Designing a minibinder against a Massilia PEP-CTERM protein

The target is the PEP-CTERM protein-sorting domain-containing protein from Massilia sp. CF038: MIMTLKKILFSLLAVASIGTASATPISVDEAYKTSAVAIVSTGTVFSFLINAGDDFVAGNDTFTSGSLFLRLSDPLKGNETYTFILGAEAGAQKFTKNGNNNVNNGNNAVDHEVVLNAHSLASLSENGFLQVFLKVNNGGNYSFEGATLQAEGNRVPEPFTLALMGVALAGVGVARRRK

The starting binder has 77 residues: MKKFLKFLNEEQIEFFLDSDGNFYVKPDVDGKYPKEYKKHIEKIEEFFRKNRDKLKNMSDDEFVEFRQEFTKELEKL

A model of the two together, with the target as the first chain:
Amino acid sequence: MIMTLKKILFSLLAVASIGTASATPISVDEAYKTSAVAIVSTGTVFSFLINAGDDFVAGNDTFTSGSLFLRLSDPLKGNETYTFILGAEAGAQKFTKNGNNNVNNGNNAVDHEVVLNAHSLASLSENGFLQVFLKVNNGGNYSFEGATLQAEGNRVPEPFTLALMGVALAGVGVARRRK
Amino acid sequence: MKKFLKFLNEEQIEFFLDSDGNFYVKPDVDGKYPKEYKKHIEKIEEFFRKNRDKLKNMSDDEFVEFRQEFTKELEKL
């Protein structure tokens, strides 16, 4: 009746409030420094992972924007190009970058920004890392020196917190169990 | 996350195949892998060596296929 409907609506509002508990902003600034030094030949292939850092919370963190900054240089030769693939899923983000052939002495690495697309952001959010594949298409001295991952997103409360609220509500129900 | 992928991520392991077909795992941990991952690394090396001729002059389409195949190999481990 009317009182039962109000109790149902109140319970739905309480659940909705728990389910809409405030998400907190998160940000990541993680560096990957390759151990490989300027070794360049056409057909050279790397594979590595760049992670979201120690503070990443699986299942709770979702990245909504971000960039990968690729540190490339072309110290001694012409225009090297590199093809990257980010992530393991079908439709993974793929792109090609040139080394920095504008540098006269070749020792000046430059960061190349790649805006992460939806596939890369989803992979990072699901796994807590982004798998990176790199191929050298042409070149002399290789200068992929590393990458920096910068991403932003949201963290929702842990499922344990929501479960604890559920146990607390059920405990009140048991304590008030009367006929 | 599977234990092997977590290990690769935490230790920042690089898999590197040069144009001469030499396979490297970097940083060089020289037998310091947990015993259970030695076979995993050997399978990855076998995969790279199996694909050596393809990798030498790989087109971008072939690189996409290589990535997909490598990822399938990782998922088995």

The site is mostly beta sheet. The binder's first strand pairs with it through backbone hydrogen bonds to target Val45 and Ser47. Its third helix lies across target Ile85, Phe133 and Lys135, and its N-terminal region meets target Phe129.

All structures here, and all verdicts on binding, are computed rather than measured. Each change is made to the working design, meaning the best binder so far.

Problem. What happens when arginine 67, in the third helix, is changed to alanine?

Solution. The design is predicted to bind better. Arg67 lay against target Ile85, Ala88 and Phe133 and hydrogen-bonded to the backbone of Ala88 and Glu89. Ala67 touches only Phe133. A small nonpolar group may suit this greasy patch better than a long charged one. The change is kept.

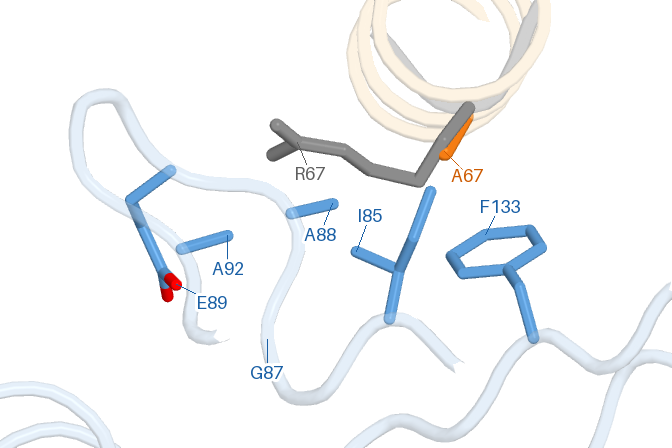
Arginine 67 (gray, old) to alanine (orange, new), with target Ile85, Ala88, Glu89 and Phe133 in blue. The close-ups each come from a single predicted structure, whose polar contacts are dashed; only those that persist from model to model count as bonds in the text.

Problem. How does the first strand take phenylalanine 15 to isoleucine together with phenylalanine 16 to alanine?

Solution. Predicted binding is about the same. Position 15 keeps its backbone bond to target Ser47, while Ala16 loses target Thr44 but still meets Phe46. The strand pairing apparently needs neither ring. The working design stays.

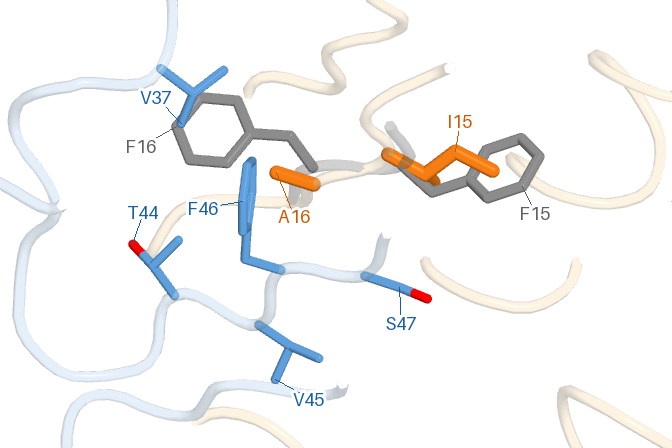
Phenylalanine 15 to isoleucine and phenylalanine 16 to alanine, beside target Thr44, Phe46 and Ser47.

Problem. Does changing proline 27 to methionine, in a loop, matter?

Solution. It makes little difference to predicted binding. Pro27 only grazed target Ser35, and Met27 finds no lasting partner. Binder Ser19 and Asp60 gain packing with target Ser41 and Lys94 respectively, without evident benefit. Proline is retained.

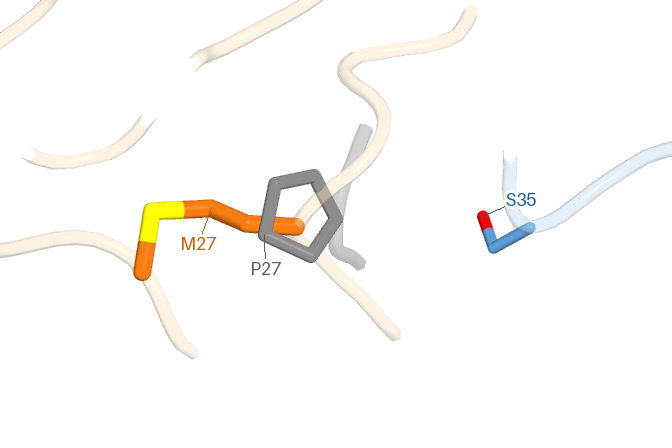
Proline 27 to methionine, with target Ser35.

Problem. What follows from phenylalanine 16 to isoleucine?

Solution. This version is predicted to bind better and becomes the working design. Phe16 touched target Thr44 and Phe46, whereas Ile16 touches just Phe46, so the contacts alone do not explain the gain. Isoleucine branches near the backbone and favors strands, which may steady the pairing while supplying enough nonpolar bulk.

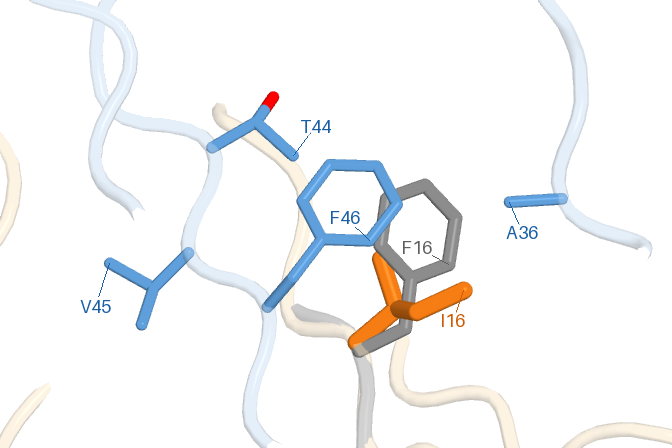
Phenylalanine 16 to isoleucine, beside target Thr44 and Phe46.

Problem. What about isoleucine 13 to valine, in a loop, with glutamine 68 to aspartate, in the third helix?

Solution. The design is predicted to bind worse, and both changes are dropped. Val13 brushes target Ser47, Phe48 and Leu49 as Ile13 did. Asp68 stays close to target Ala88 and Glu89 but loses a faint contact with Ala90. Repulsion from Glu89 or a less stable helix could contribute, though neither change is tested alone.

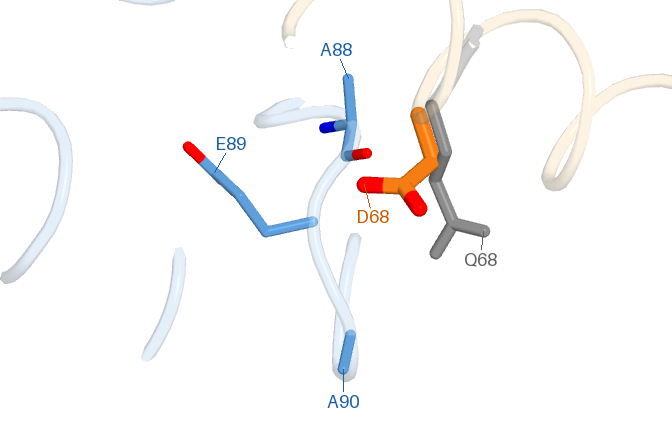
Glutamine 68 to aspartate, near target Ala88, Glu89 and Ala90.

Problem. How does serine 19 to proline, in the loop after the first strand, affect binding?

Solution. The design is predicted to bind about as well as before. A hydrogen bond to target Ser41 gives way to packing against Ser41 and Thr44, plausibly an even trade. The working design is unchanged.

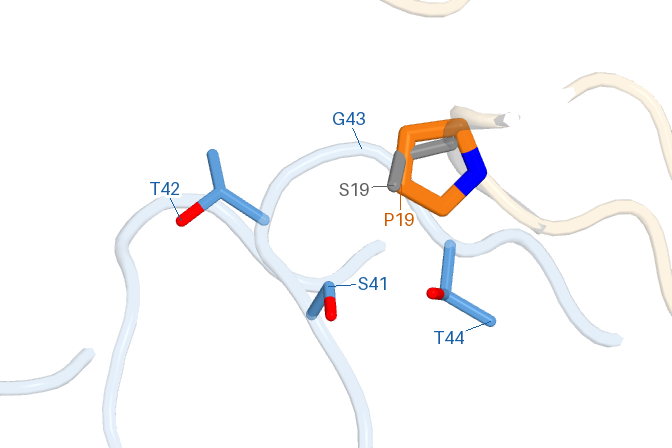
Serine 19 to proline, near target Ser41 and Thr44.

Problem. What comes of leucine 55 to glutamate, in the second helix, with phenylalanine 66 to methionine, in the third?

Solution. The result is predicted to bind far worse and cannot be placed reliably on the target. Leu55 rested against target Val45, which Phe66 also touched lightly. A charge in this nonpolar cluster would probably be costly, but losing the ring may matter too. Neither is kept.

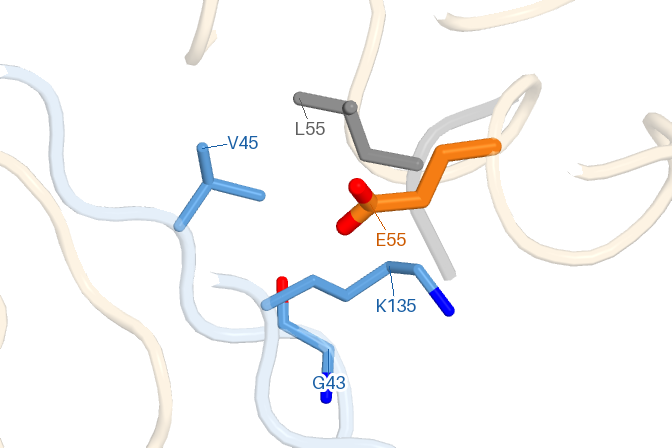
Leucine 55 to glutamate, overlaid on the earlier design's pose, with target Gly43, Val45 and Lys135.

Problem. How does leucine 17 to phenylalanine fare alongside threonine 71 to serine?

Solution. With this pair the design is predicted to bind better, and both carry forward. Phe17 preserves the strand's backbone bond to target Val45. In the third helix, Thr71 packed against target Ala88 and hydrogen-bonded to Gln131, while Ser71 merely skims both.

Elsewhere, binder Glu14, Asp18 and Lys26 gain packing with target Phe46, Thr44 and Ser35 respectively. Glu14 stops packing against target Tyr32, and binder Ser19 loses its bond to target Ser41. The strand seems to settle differently, but the credit cannot be divided.

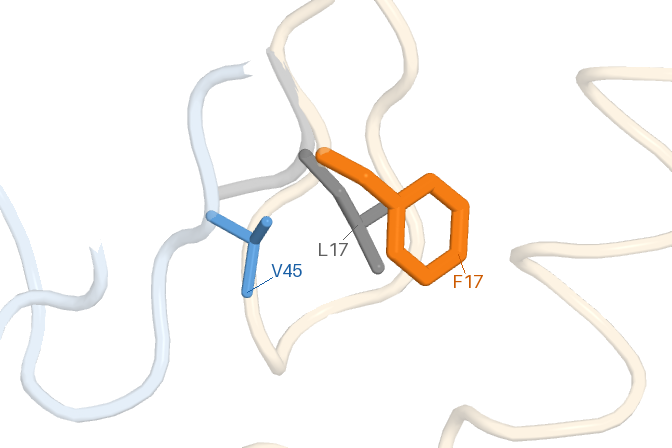
Leucine 17 to phenylalanine, beside target Val45.

Problem. What does phenylalanine 15 to aspartate do?

Solution. Predicted binding is far worse, with no dependable bound arrangement, so Phe15 stays. Its bond to target Ser47 uses the backbone, yet the side chain still matters. Unlike the isoleucine tolerated earlier, aspartate is charged and a poor strand former, and may disrupt the pairing.

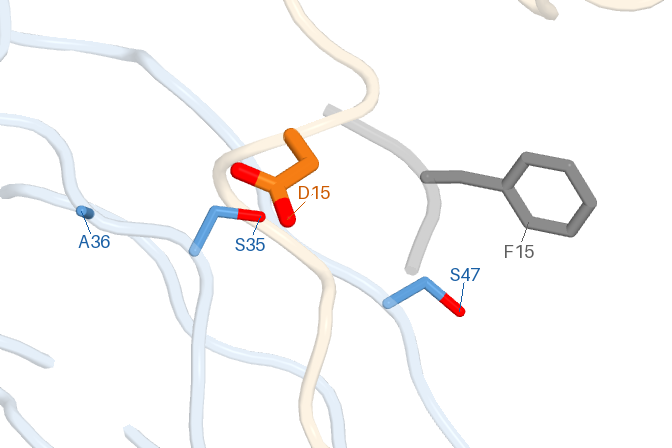
Phenylalanine 15 to aspartate, overlaid on the earlier design's pose, with target Ser35, Ala36 and Ser47.

Problem. And phenylalanine 15 to leucine with isoleucine 16 to leucine?

Solution. This design is predicted to bind far worse and is set aside. The contacts do not show why: Leu15 keeps the backbone bond to target Ser47, Leu16 reaches target Thr44 as well as Phe46, and other contacts appear elsewhere. Side-chain shape may count here as well as greasiness.

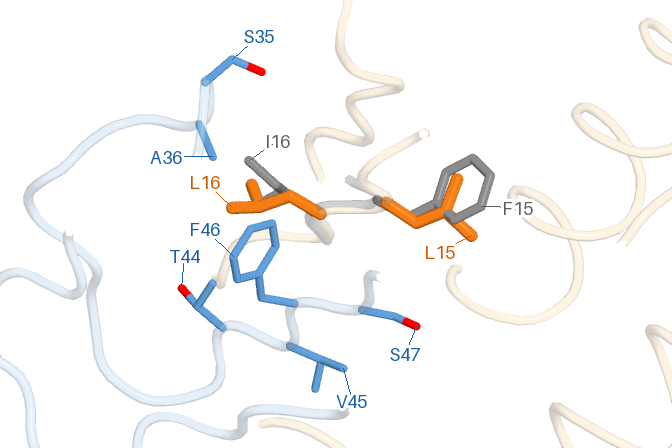
Phenylalanine 15 to leucine and isoleucine 16 to leucine, beside target Thr44, Phe46 and Ser47.

Problem. What is the effect of isoleucine 13 to phenylalanine plus phenylalanine 63 to serine?

Solution. The binder is predicted to bind far worse, and its placement becomes uncertain. Ile13 was marginal to the interface, but Phe63 reached from the third helix to target Val45, Thr83, Ile85, Phe133, Leu134 and Lys135. Small, polar serine could hardly cover that surface, making it the likelier cause, though unproven. Both changes are discarded.

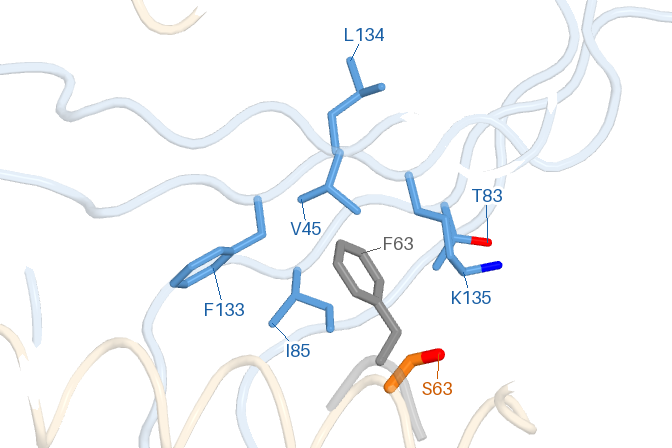
Phenylalanine 63 to serine, overlaid on the earlier design's pose, with target Val45, Ile85, Phe133 and Lys135.

Problem. How does isoleucine 16 to valine turn out?

Solution. With valine, the design is predicted to bind worse. Val16 still meets target Phe46, but binder Glu14 loses its packing with target Thr34 and its bond to the Ser35 backbone. Valine also favors strands, so isoleucine's extra carbon may help seat this one. Ile16 remains.

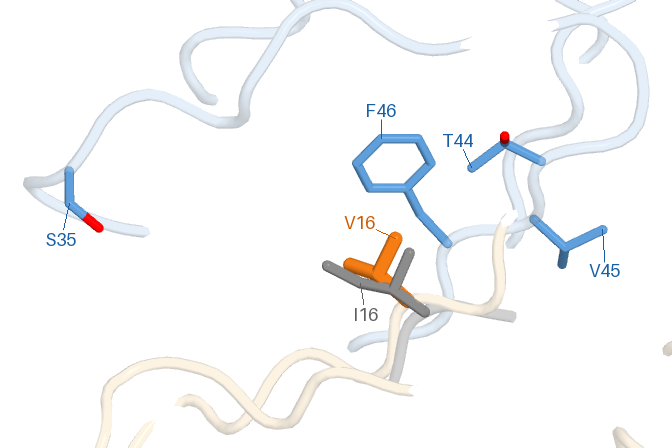
Isoleucine 16 to valine, with target Ser35, Thr44 and Phe46.

Problem. In the third helix, what results from phenylalanine 70 to isoleucine?

Solution. Worse binding is predicted, so Phe70 stays. Its ring lay against target Ser47 and Phe133, whereas Ile70 scarcely reaches Phe133. Binder Gln12, Glu14 and Asp18 also lose packing, although Leu8 gains target Leu49. The ring's reach and flat face probably suit this spot.

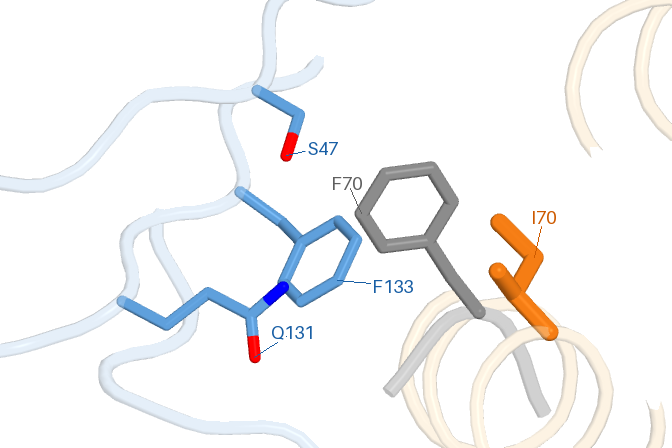
Phenylalanine 70 to isoleucine, near target Ser47, Gln131 and Phe133.

Problem. What if isoleucine 13 to phenylalanine is paired with methionine 58 to glutamate, both in loops?

Solution. The combination is predicted to bind worse and is not kept. Phe13 adds only a glancing contact with target Tyr32. Met58 packed against target Lys135 and bonded to it through the backbone, while Glu58 meets target Asn137 instead, and binder Asn57 now bonds to Lys135. Binder Asp18, Ser19 and Lys26 lose contacts. Either change could be responsible.

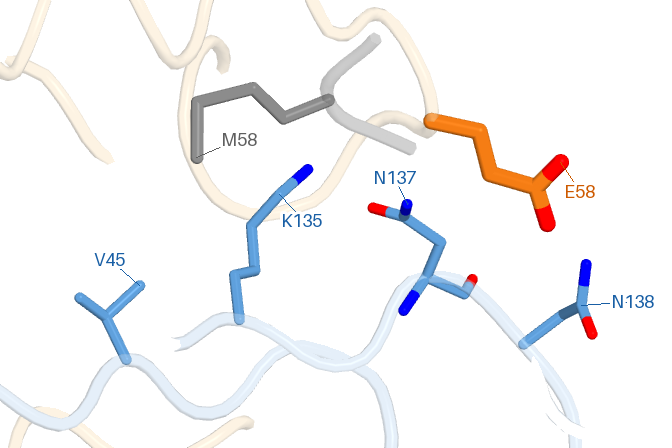
Methionine 58 to glutamate, near target Lys135 and Asn137.

Problem. What does serine 19 to proline do in company with another loop change, aspartate 28 to lysine?

Solution. The design is predicted to bind better, and both changes are adopted. Ser19, by now bonded to the backbone of target Thr42, gives way to a ring resting on Gly43 and Thr44. Binder Phe17 gains packing with target Val45. Binder Asp18 trades target Thr44 for a hydrogen bond to Ser41, which binder Asp20 also touches. Position 28 has no steady target contact before or after. Proline alone was neutral in an earlier design, so the gain may depend on Lys28 or on the changes adopted since.

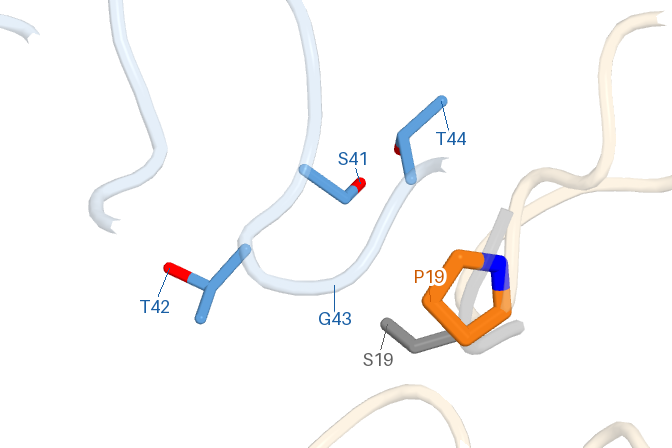
Serine 19 to proline, with target Ser41, Thr42, Gly43 and Thr44.

Problem. How does the first strand respond to aspartate 18 to glycine?

Solution. This design is predicted to bind far worse, and no trustworthy complex emerges. Glycine removes the side chain at a position that hydrogen-bonded to target Ser41, and its flexibility may fray the strand. Asp18 is retained.

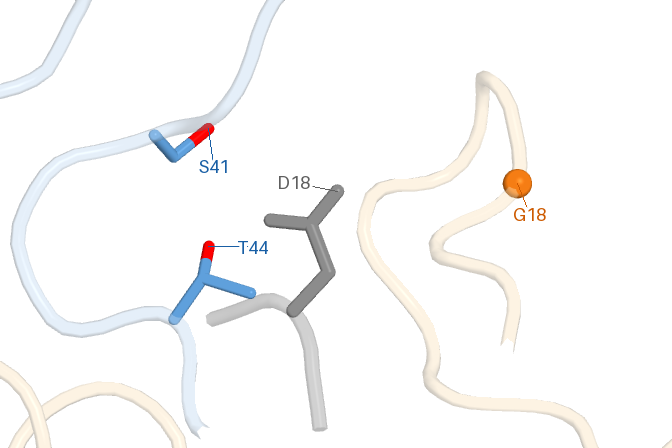
Aspartate 18 to glycine, overlaid on the earlier design's pose, with target Ser41 and Thr44.

The best design carries phenylalanine 16 to isoleucine, leucine 17 to phenylalanine, serine 19 to proline, aspartate 28 to lysine, arginine 67 to alanine and threonine 71 to serine. It is predicted to bind far better than the starting binder.

Its sequence is: MKKFLKFLNEEQIEFIFDPDGNFYVKPKVDGKYPKEYKKHIEKIEEFFRKNRDKLKNMSDDEFVEFAQEFSKELEKL

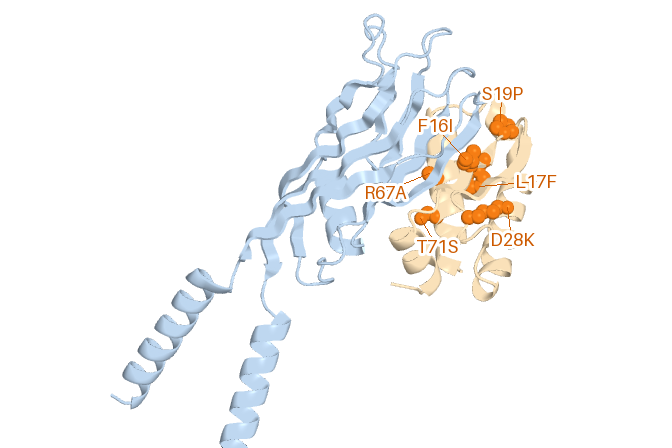
The final complex, with the target pale blue, the binder pale orange and the changed side chains as orange spheres.

For this target, the predictions favor a binder strand paired with target Val45 and Ser47, carrying nonpolar Phe15, Ile16 and Phe17 between the hydrogen-bonding Glu14 and Asp18. At position 16, isoleucine outperforms both phenylalanine and valine. On the binder's third helix, they favor aromatic rings at 63 and 70 with a small alanine at 67, all meeting target Phe133. Binder Phe17 with Ser71, and Pro19 with Lys28, are supported only as pairs.

The predictions argue against aspartate at 15, glycine at 18, isoleucine at 70 and leucines at both 15 and 16. Less certainly, because the evidence comes from paired changes, they discourage serine at 63 and acidic side chains at 55, 58 and 68.